The binder covers a mixed surface on a ribosomal protein N-acetyltransferase from Lactobacillaceae: a hydrophobic stretch at the N-terminus, the ends of two helices, and neighboring loops carrying aromatic and charged side chains. It is an 87-residue minibinder that meets this surface with its second and third helices. All structures and outcomes here are computed; nothing was made or measured.

Target sequence: MFVLSSFQIGQQMIKLVFPEEKQAEELFEIIETDRKALSEWMPWTKNVKSKKDEIEFINYAREKNAKYQLLELAIIAGNQPIGMIDLHSIDRDDRRAEVGYWMFSKYQGKGIMTESLKRLLSIAFDELDLNKIIVMADSKNEKSRAIPQRLGFRQEGTLKEEIFMNKQFRDLDVFAITTSEYKIKNS

Starting binder: MPTEEEKERGRRERHERFIRLAARIERMIATGEGTREEWLAVYLEAFRLLADYHRGGEDPSADLKRLLELLQLFVDAAAEVFAARDR

A model of the two together, with the target as the first chain:
Amino acid sequence: MFVLSSFQIGQQMIKLVFPEEKQAEELFEIIETDRKALSEWMPWTKNVKSKKDEIEFINYAREKNAKYQLLELAIIAGNQPIGMIDLHSIDRDDRRAEVGYWMFSKYQGKGIMTESLKRLLSIAFDELDLNKIIVMADSKNEKSRAIPQRLGFRQEGTLKEEIFMNKQFRDLDVFAITTSEYKIKNS
Amino acid sequence: MPTEEEKERGRRERHERFIRLAARIERMIATGEGTREEWLAVYLEAFRLLADYHRGGEDPSADLKRLLELLQLFVDAAAEVFAARDR
Repeated sequence: MFVLSSFQIGQQMIKLVFPEEKQAEELFEIIETDRKALSEWMPWTKNVKSKKDEIEFINYAREKNAKYQLLELAIIAGNQPIGMIDLHSIDRDDRRAEVGYWMFSKYQGKGIMTESLKRLLSIAFDELDLNKIIVMADSKNEKSRAIPQRLGFRQEGTLKEEIFMNKQFRDLDVFAITTSEYKIKNS
Repeated sequence: MPTEEEKERGRRERHERFIRLAARIERMIATGEGTREEWLAVYLEAFRLLADYHRGGEDPSADLKRLLELLQLFVDAAAEVFAARDR
């Protein structure tokens, strides 16, 4: 595996890796297992109906990574893929990007995604010369909102009725952190 | 807004960076040499160069196409190199 970052959570080694096709089958099985929970918050789940769809996404992500349009990473626990984290909407002129993430429910609540986001911030600020990172989360998604909050992101606002999902308009909370704020927390 | 002189200087600088980076990528793919840290540093430099092509307003399709091809090959080579070292 081509490893971008690695860290320890308890006795578990976690790796953020460039995705490979061989991970797509396990990721699809996780998506199937968690589909009801994921689809409550993640509209893309309806487009992933087979292992082939996940393979196509992995190959799309590898192509987009090469084009600096996406930095998509698989989260590996031991040798098992357990979720994904990404930089997207990358704007080099304004030095800004957004982060998305999801994780298998079995592995949630262990600090894995919080540390994954912390490591991605280090790459974004220290290696990619970005200045501002944004996380958008459904206002009712307490687990997703908690991750940027634990890392000191500020809530900059709420986008009212920003998306239409599950026959409802949904609000998105906007969390952000800048390079200067990141450096203060890591000094 | 960048001037025409600034745009042309940017194109020359990006092309020079591309030439050096492509040569380094090709050597690393061919040899499999380098630490994990060196492979990651080269990837991040290529990724940043792609962003600069995107921002520059003029896209020299030959350099960009070749860099995209090389970066895909580089990531695949890294996966194989480090799988072999981990065996």

Each variant is compared with the parent sequence, the best design up to that point.

## Variant 1

Problem: Binder Tyr43 lies against target Phe2 and Phe18, Arg55 meets target Arg92 and salt-bridges to Asp93, Ala78 touches target Phe2, and Ala79 skims the surface. Do Y43K, R55A, A78G and A79M together compromise recognition?

Solution: Yes, predicted recognition is compromised, and the parent stays. No reliable binding arrangement emerges. Putting a charge beside two phenylalanines may be costly, but no single edit can be blamed.

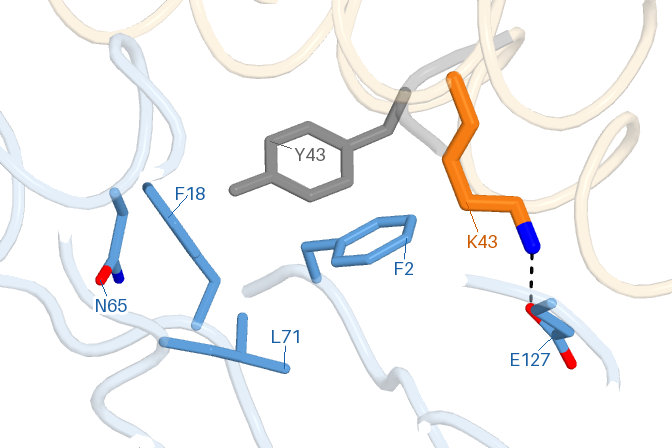
Y43K, with the old side chain gray, the new one orange, and target residues including Phe2 and Phe18 blue. Only one of the repeated predictions is pictured each time, with dashes for its possible hydrogen bonds; only those that persist from model to model count as bonds in the text.

## Variant 2

Problem: Binder Leu44, in helix 2, rests on target Glu127. Is the L44G variant worse at binding than the parent sequence?

Solution: Yes, it is predicted to be worse and is dropped. Its placement on the target becomes uncertain. Glycine removes the side chain and probably loosens the helix.

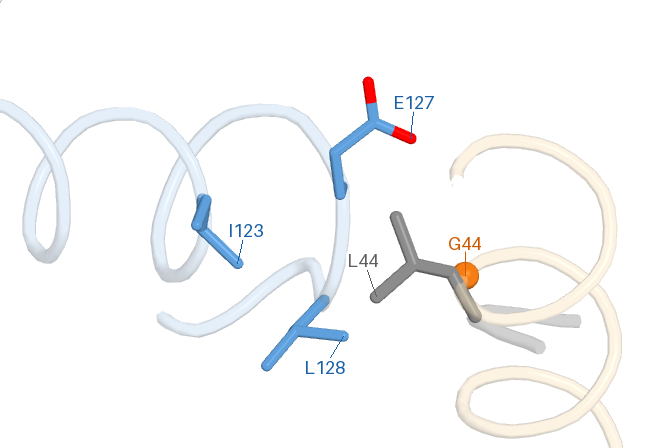
L44G beside target Ile123, Glu127 and Leu128.

## Variant 3

Problem: Binder Arg55, in helix 2, touches target Arg92 and pairs with Asp93. Quick check on R55N: gain, loss, or wash?

Solution: A predicted wash, so Arg55 stays. Asparagine still touches target Arg92 but loses the salt bridge, suggesting that this charge pair contributes little.

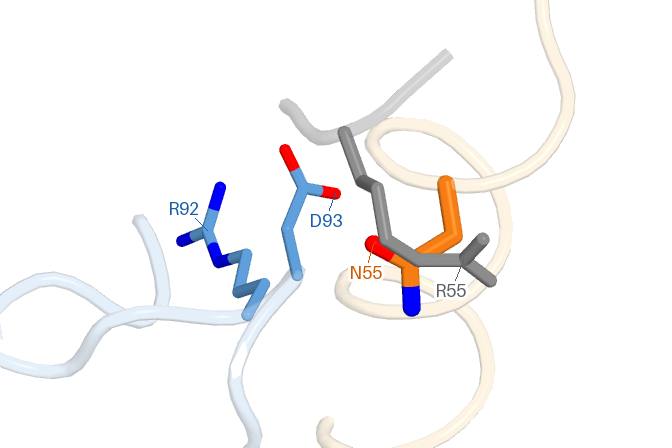
R55N beside target Arg92 and Asp93.

## Variant 4

Problem: Binder Ala51, in helix 2, sits against target Tyr68 and Arg92. Does A51S compromise recognition?

Solution: No, modelled recognition is essentially unaffected, and the parent stays. Serine touches the same two residues, probably because it is close to alanine in size.

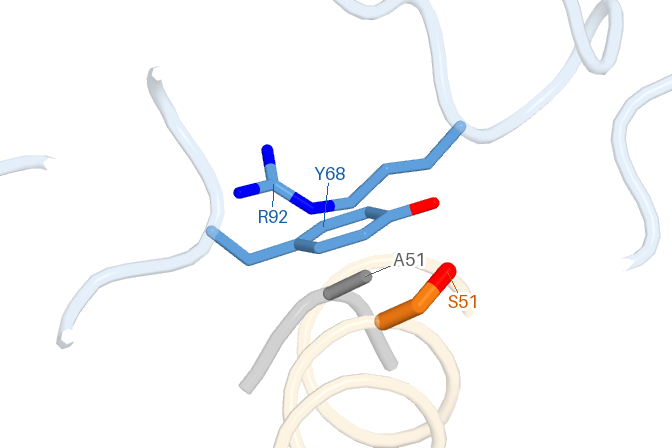
A51S beside target Tyr68 and Arg92.

## Variant 5

Problem: Binder Ala51 touches target Tyr68 and Arg92, and binder Leu71 touches target Ala66. Binder Asp52 and Phe82 graze target Arg92 and Met1, respectively. Is a variant with A51E, D52A, L71F and F82A worse at binding?

Solution: Yes, it is computed to be worse and is set aside. Without a dependable model of the complex, contacts cannot tell which edit hurts.

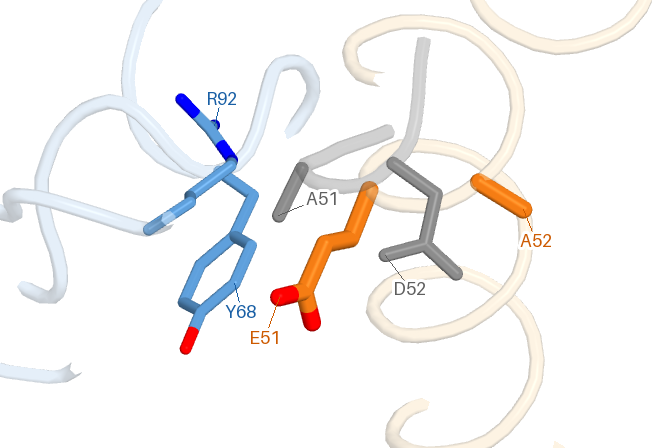
A51E and D52A beside target Tyr68 and Arg92.

## Variant 6

Problem: Binder Leu40, in helix 2, meets Leu4 on a target strand. Is L40Y a gain, a loss, or a wash?

Solution: A predicted loss, so leucine stays. The binder cannot be placed with confidence. Tyrosine may be too bulky or too polar for this hydrophobic spot.

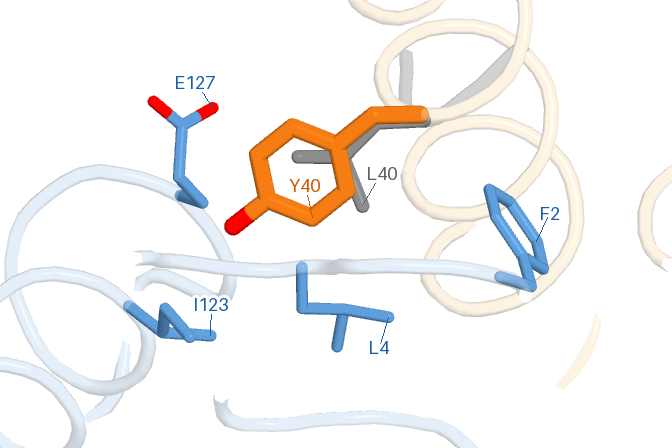
L40Y beside target Phe2, Leu4, Ile123 and Glu127.

## Variant 7

Problem: Binder Leu68, in helix 3, leans on target Lys67. Does L68E compromise recognition?

Solution: No, predicted recognition improves greatly, and L68E joins the parent sequence. Glutamate still lies against target Lys67, while binder Tyr43 gains contact with target Leu71 and a hydrogen bond to the backbone of target Asn65. Binder Arg48 loses its hydrogen bond to target Glu127. A negative charge probably suits the neighboring lysine, although no salt bridge appears.

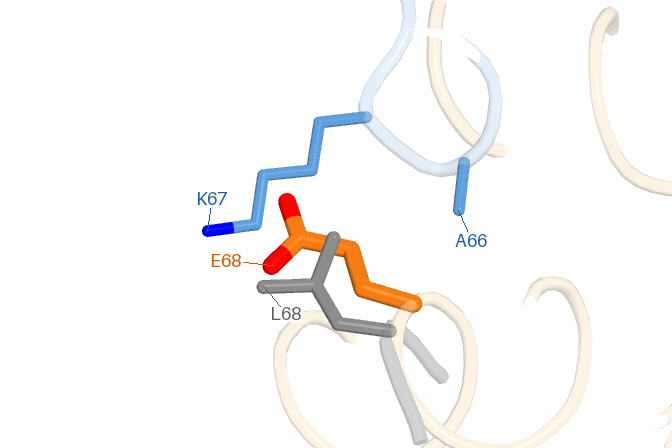
L68E beside target Ala66 and Lys67.

## Variant 8

Problem: Binder Leu44 contacts target Glu127. Is the L44F variant worse at binding than the parent sequence?

Solution: No, they are predicted to be comparable, and leucine stays. The ring also reaches target Leu4, Ile123 and Leu128, but binder Tyr43 leaves target Phe2. The gains and losses may cancel.

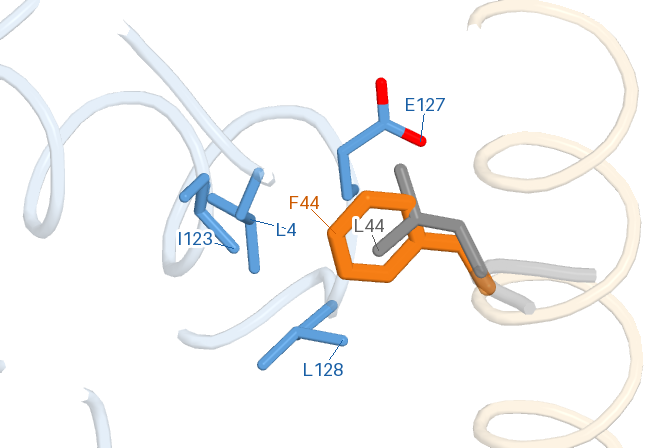
L44F among target Leu4, Ile123, Glu127 and Leu128.

## Variant 9

Problem: Binder Ala51 now touches only target Tyr68. Quick check on A51R: gain, loss, or wash?

Solution: A predicted gain, and A51R is carried forward. Arginine keeps the contact with target Tyr68, adds Leu128, and hydrogen-bonds to the backbone of Glu127 and Leu128. Its length probably lets it reach free carbonyl oxygens at the end of that target helix, which alanine and serine cannot.

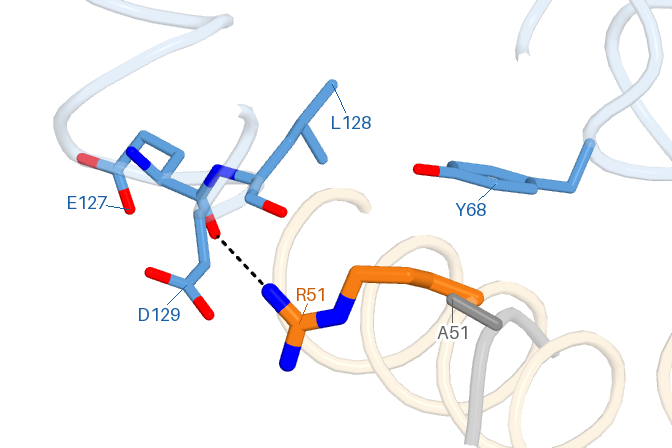
A51R beside target Tyr68, Glu127, Leu128 and Asp129.

## Variant 10

Problem: Binder Phe47 nestles among target Tyr68, Leu71 and Leu128. Binder Leu50 covers target Lys67 and Tyr68, Arg51 bonds to the target backbone, and Ala62 has no lasting contact. Do F47L, L50Q, R51G and A62E compromise recognition?

Solution: Yes, severely in the prediction, and all are dropped. The binder shifts, its Leu47 only brushes target Arg62, and the other edited residues hold no stable contact. Losing several central side chains at once is the likely cause, though their shares cannot be separated.

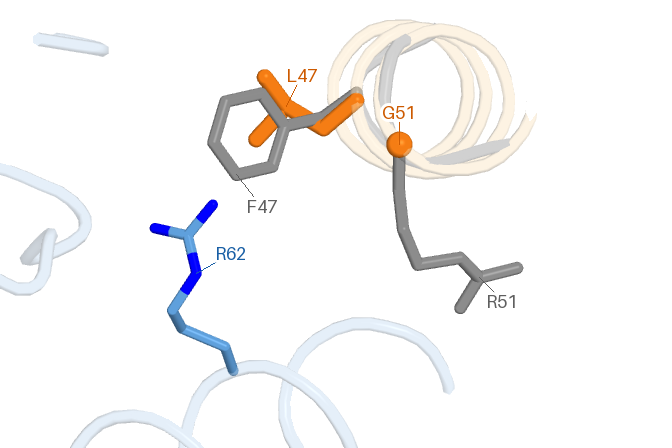
F47L and R51G with target Arg62, the old binder superimposed on the new pose.

## Variant 11

Problem: Binder Leu50 and Arg51 both touch target Tyr68, with Arg51 also bonding to target Glu127 and Leu128. Binder Ala79 meets target Glu20, and Phe82 grazes the target's N-terminus. Is a variant with L50R, R51Y, A79L and F82S worse at binding?

Solution: Yes, it is predicted to be far worse, so the parent stays. Binder Arg50, Tyr51 and Ser82 hydrogen-bond to the target backbone at Lys67, Arg92 and Met1, respectively, while Leu79 still meets target Glu20. Possible repulsion between binder Arg50 and target Arg92, along with the loss of Arg51, may outweigh the new bonds.

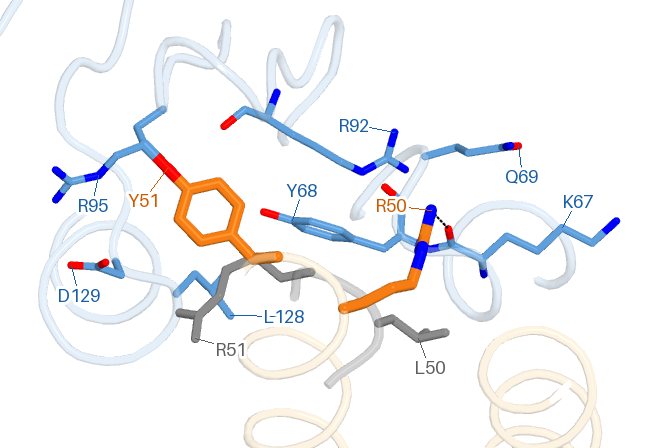
R51Y and L50R near target Lys67, Tyr68, Arg92 and Arg95.

## Variant 12

Problem: Binder Leu71, in helix 3, now only skims target Asn65 and Ala66. Is L71G a gain, a loss, or a wash?

Solution: A computed loss, and the parent is unchanged. Glycine brushes target Ala66 and Tyr68. Binder Tyr43 gains contacts, while Phe47, Leu50 and Arg51 each lose some, so the cost may be indirect and depend on the surrounding side chains.

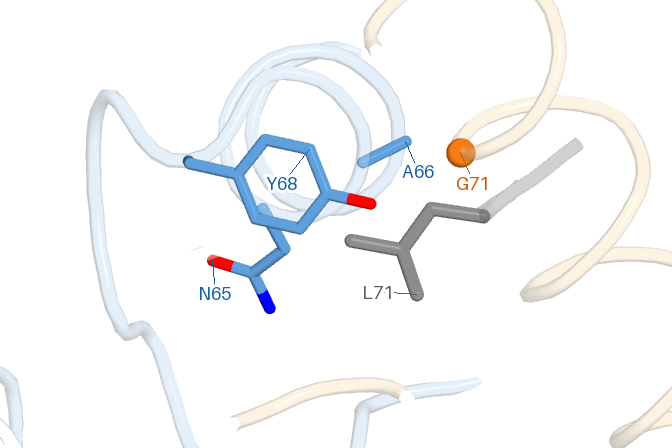
L71G beside target Asn65, Ala66 and Tyr68.

## Variant 13

Problem: Binder Arg36, in helix 2, hardly reaches target Met1. Does R36Q compromise recognition?

Solution: No, predicted recognition is about the same, and arginine stays. Glutamine touches target Val3 and hydrogen-bonds to the backbone of Met1 and Val3. Bonds at this edge may do little more than replace bonds to water.

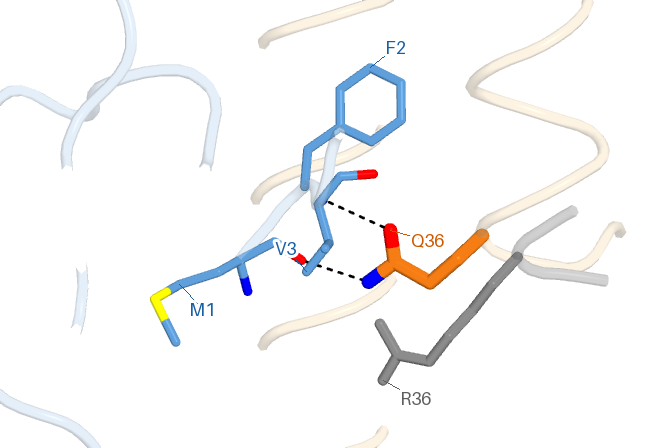
R36Q beside target Met1, Phe2 and Val3.

## Variant 14

Problem: Binder Leu40 touches target Leu4, Tyr43 touches target Phe2 and Phe18, Leu44 touches target Glu127, and Asp76 salt-bridges to target Arg62. Is a variant with L40P, Y43F, L44F and D76N worse at binding?

Solution: No, it is modelled as comparable, and the parent stays. Pro40 meets target Phe2 and Leu4, Phe43 adds target Leu71, Phe44 adds target Leu4 and Ile123, and Asn76 hydrogen-bonds to target Arg62. Preserved hydrophobic coverage may explain the tolerance, although proline usually strains a helix.

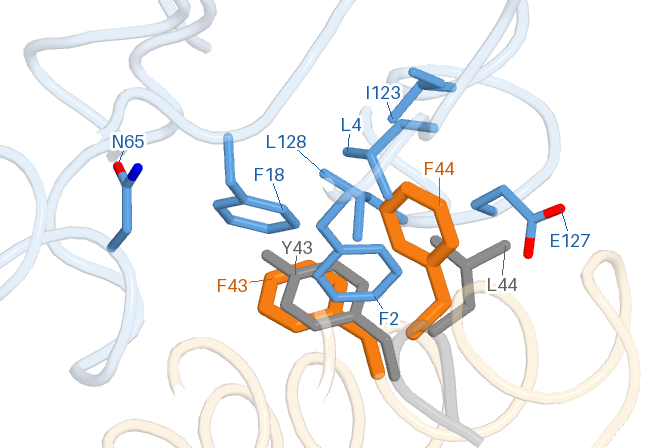
Y43F and L44F among target Phe2, Leu4, Phe18, Ile123 and Glu127.

## Variant 15

Problem: Binder Leu50, in helix 2, lies over target Lys67 and Tyr68. Quick check on L50Y: gain, loss, or wash?

Solution: A large predicted loss, so the edit is dropped. Tyrosine touches only target Tyr68. Binder Phe47 leaves target Leu71, Arg48 no longer rests on target Glu127, and Arg51 loses its bond to target Leu128. The larger ring may wedge helix 2 away from these partners.

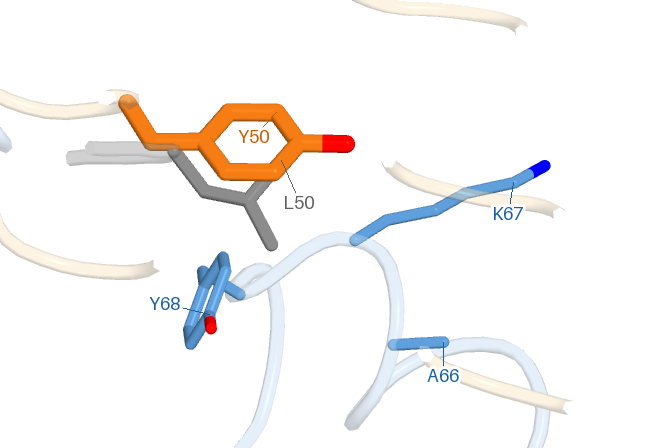
L50Y beside target Ala66, Lys67 and Tyr68.

## Variant 16

Problem: Binder Leu50 touches target Lys67 and Tyr68. In binder helix 3, Leu67 has no stable contact, Leu71 skims target Asn65 and Ala66, and Val75 meets target Phe2 and Phe18. Do L50A, L67A, L71G and V75L compromise recognition?

Solution: No, predicted recognition improves, and all four are kept. Ala50 touches target Tyr68, the backbone of Ala67 hydrogen-bonds to it, and Gly71 grazes it. Leu75 keeps both phenylalanine contacts and adds target Asn65 and Ala66. Three smaller residues may make room for the target's tyrosine while Leu75 extends the packing. L71G ranked worse alone, so the credit goes to the combination.

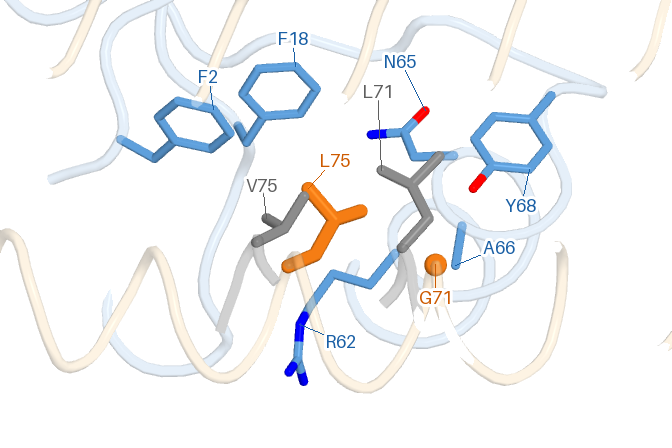
V75L and L71G near target Phe2, Phe18, Asn65, Ala66 and Tyr68.

## The resulting design

The overall best is variant 16, carrying L50A, A51R, L67A, L68E, L71G and V75L. It is predicted to bind far better than the start, with a confidently modelled interface.

Final binder: MPTEEEKERGRRERHERFIRLAARIERMIATGEGTREEWLAVYLEAFRLARDYHRGGEDPSADLKRAEELGQLFLDAAAEVFAARDR

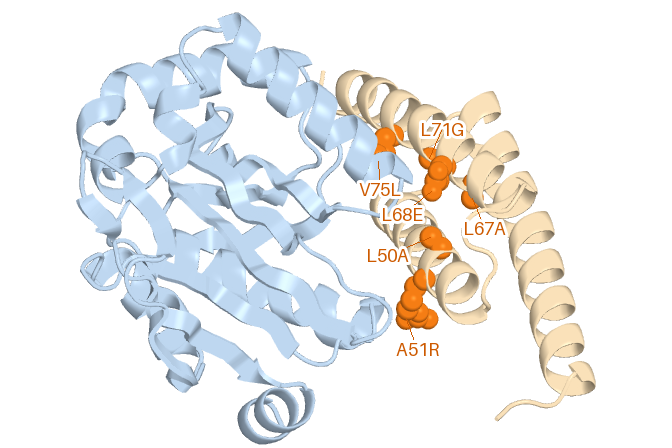
The whole final complex, with the target pale blue, the binder pale orange, and side chains that differ from the start as orange spheres.

The predictions favor a hydrophobic center. Binder Trp39, Leu40, Tyr43, Leu75 and Ala78 cover the target patch of Phe2, Leu4 and Phe18, while binder Phe47 sits against target Tyr68, Ile90 and Leu128. Binder position 43 appears to suit an aromatic ring, and position 44 takes leucine or phenylalanine. Around target Tyr68, small residues at binder positions 50, 67 and 71 are favored as a set with Leu75.

Among polar residues, the predictions favor glutamate at binder position 68, beside target Lys67, and arginine at 51, reaching the backbone of target Leu128. Binder positions 36 and 55 seem less demanding. The choices to avoid, by these predictions, are tyrosine at binder position 40 or 50, glycine at 44, glycine at 71 on its own, and stripping away the contacts of positions 47, 50 and 51 together.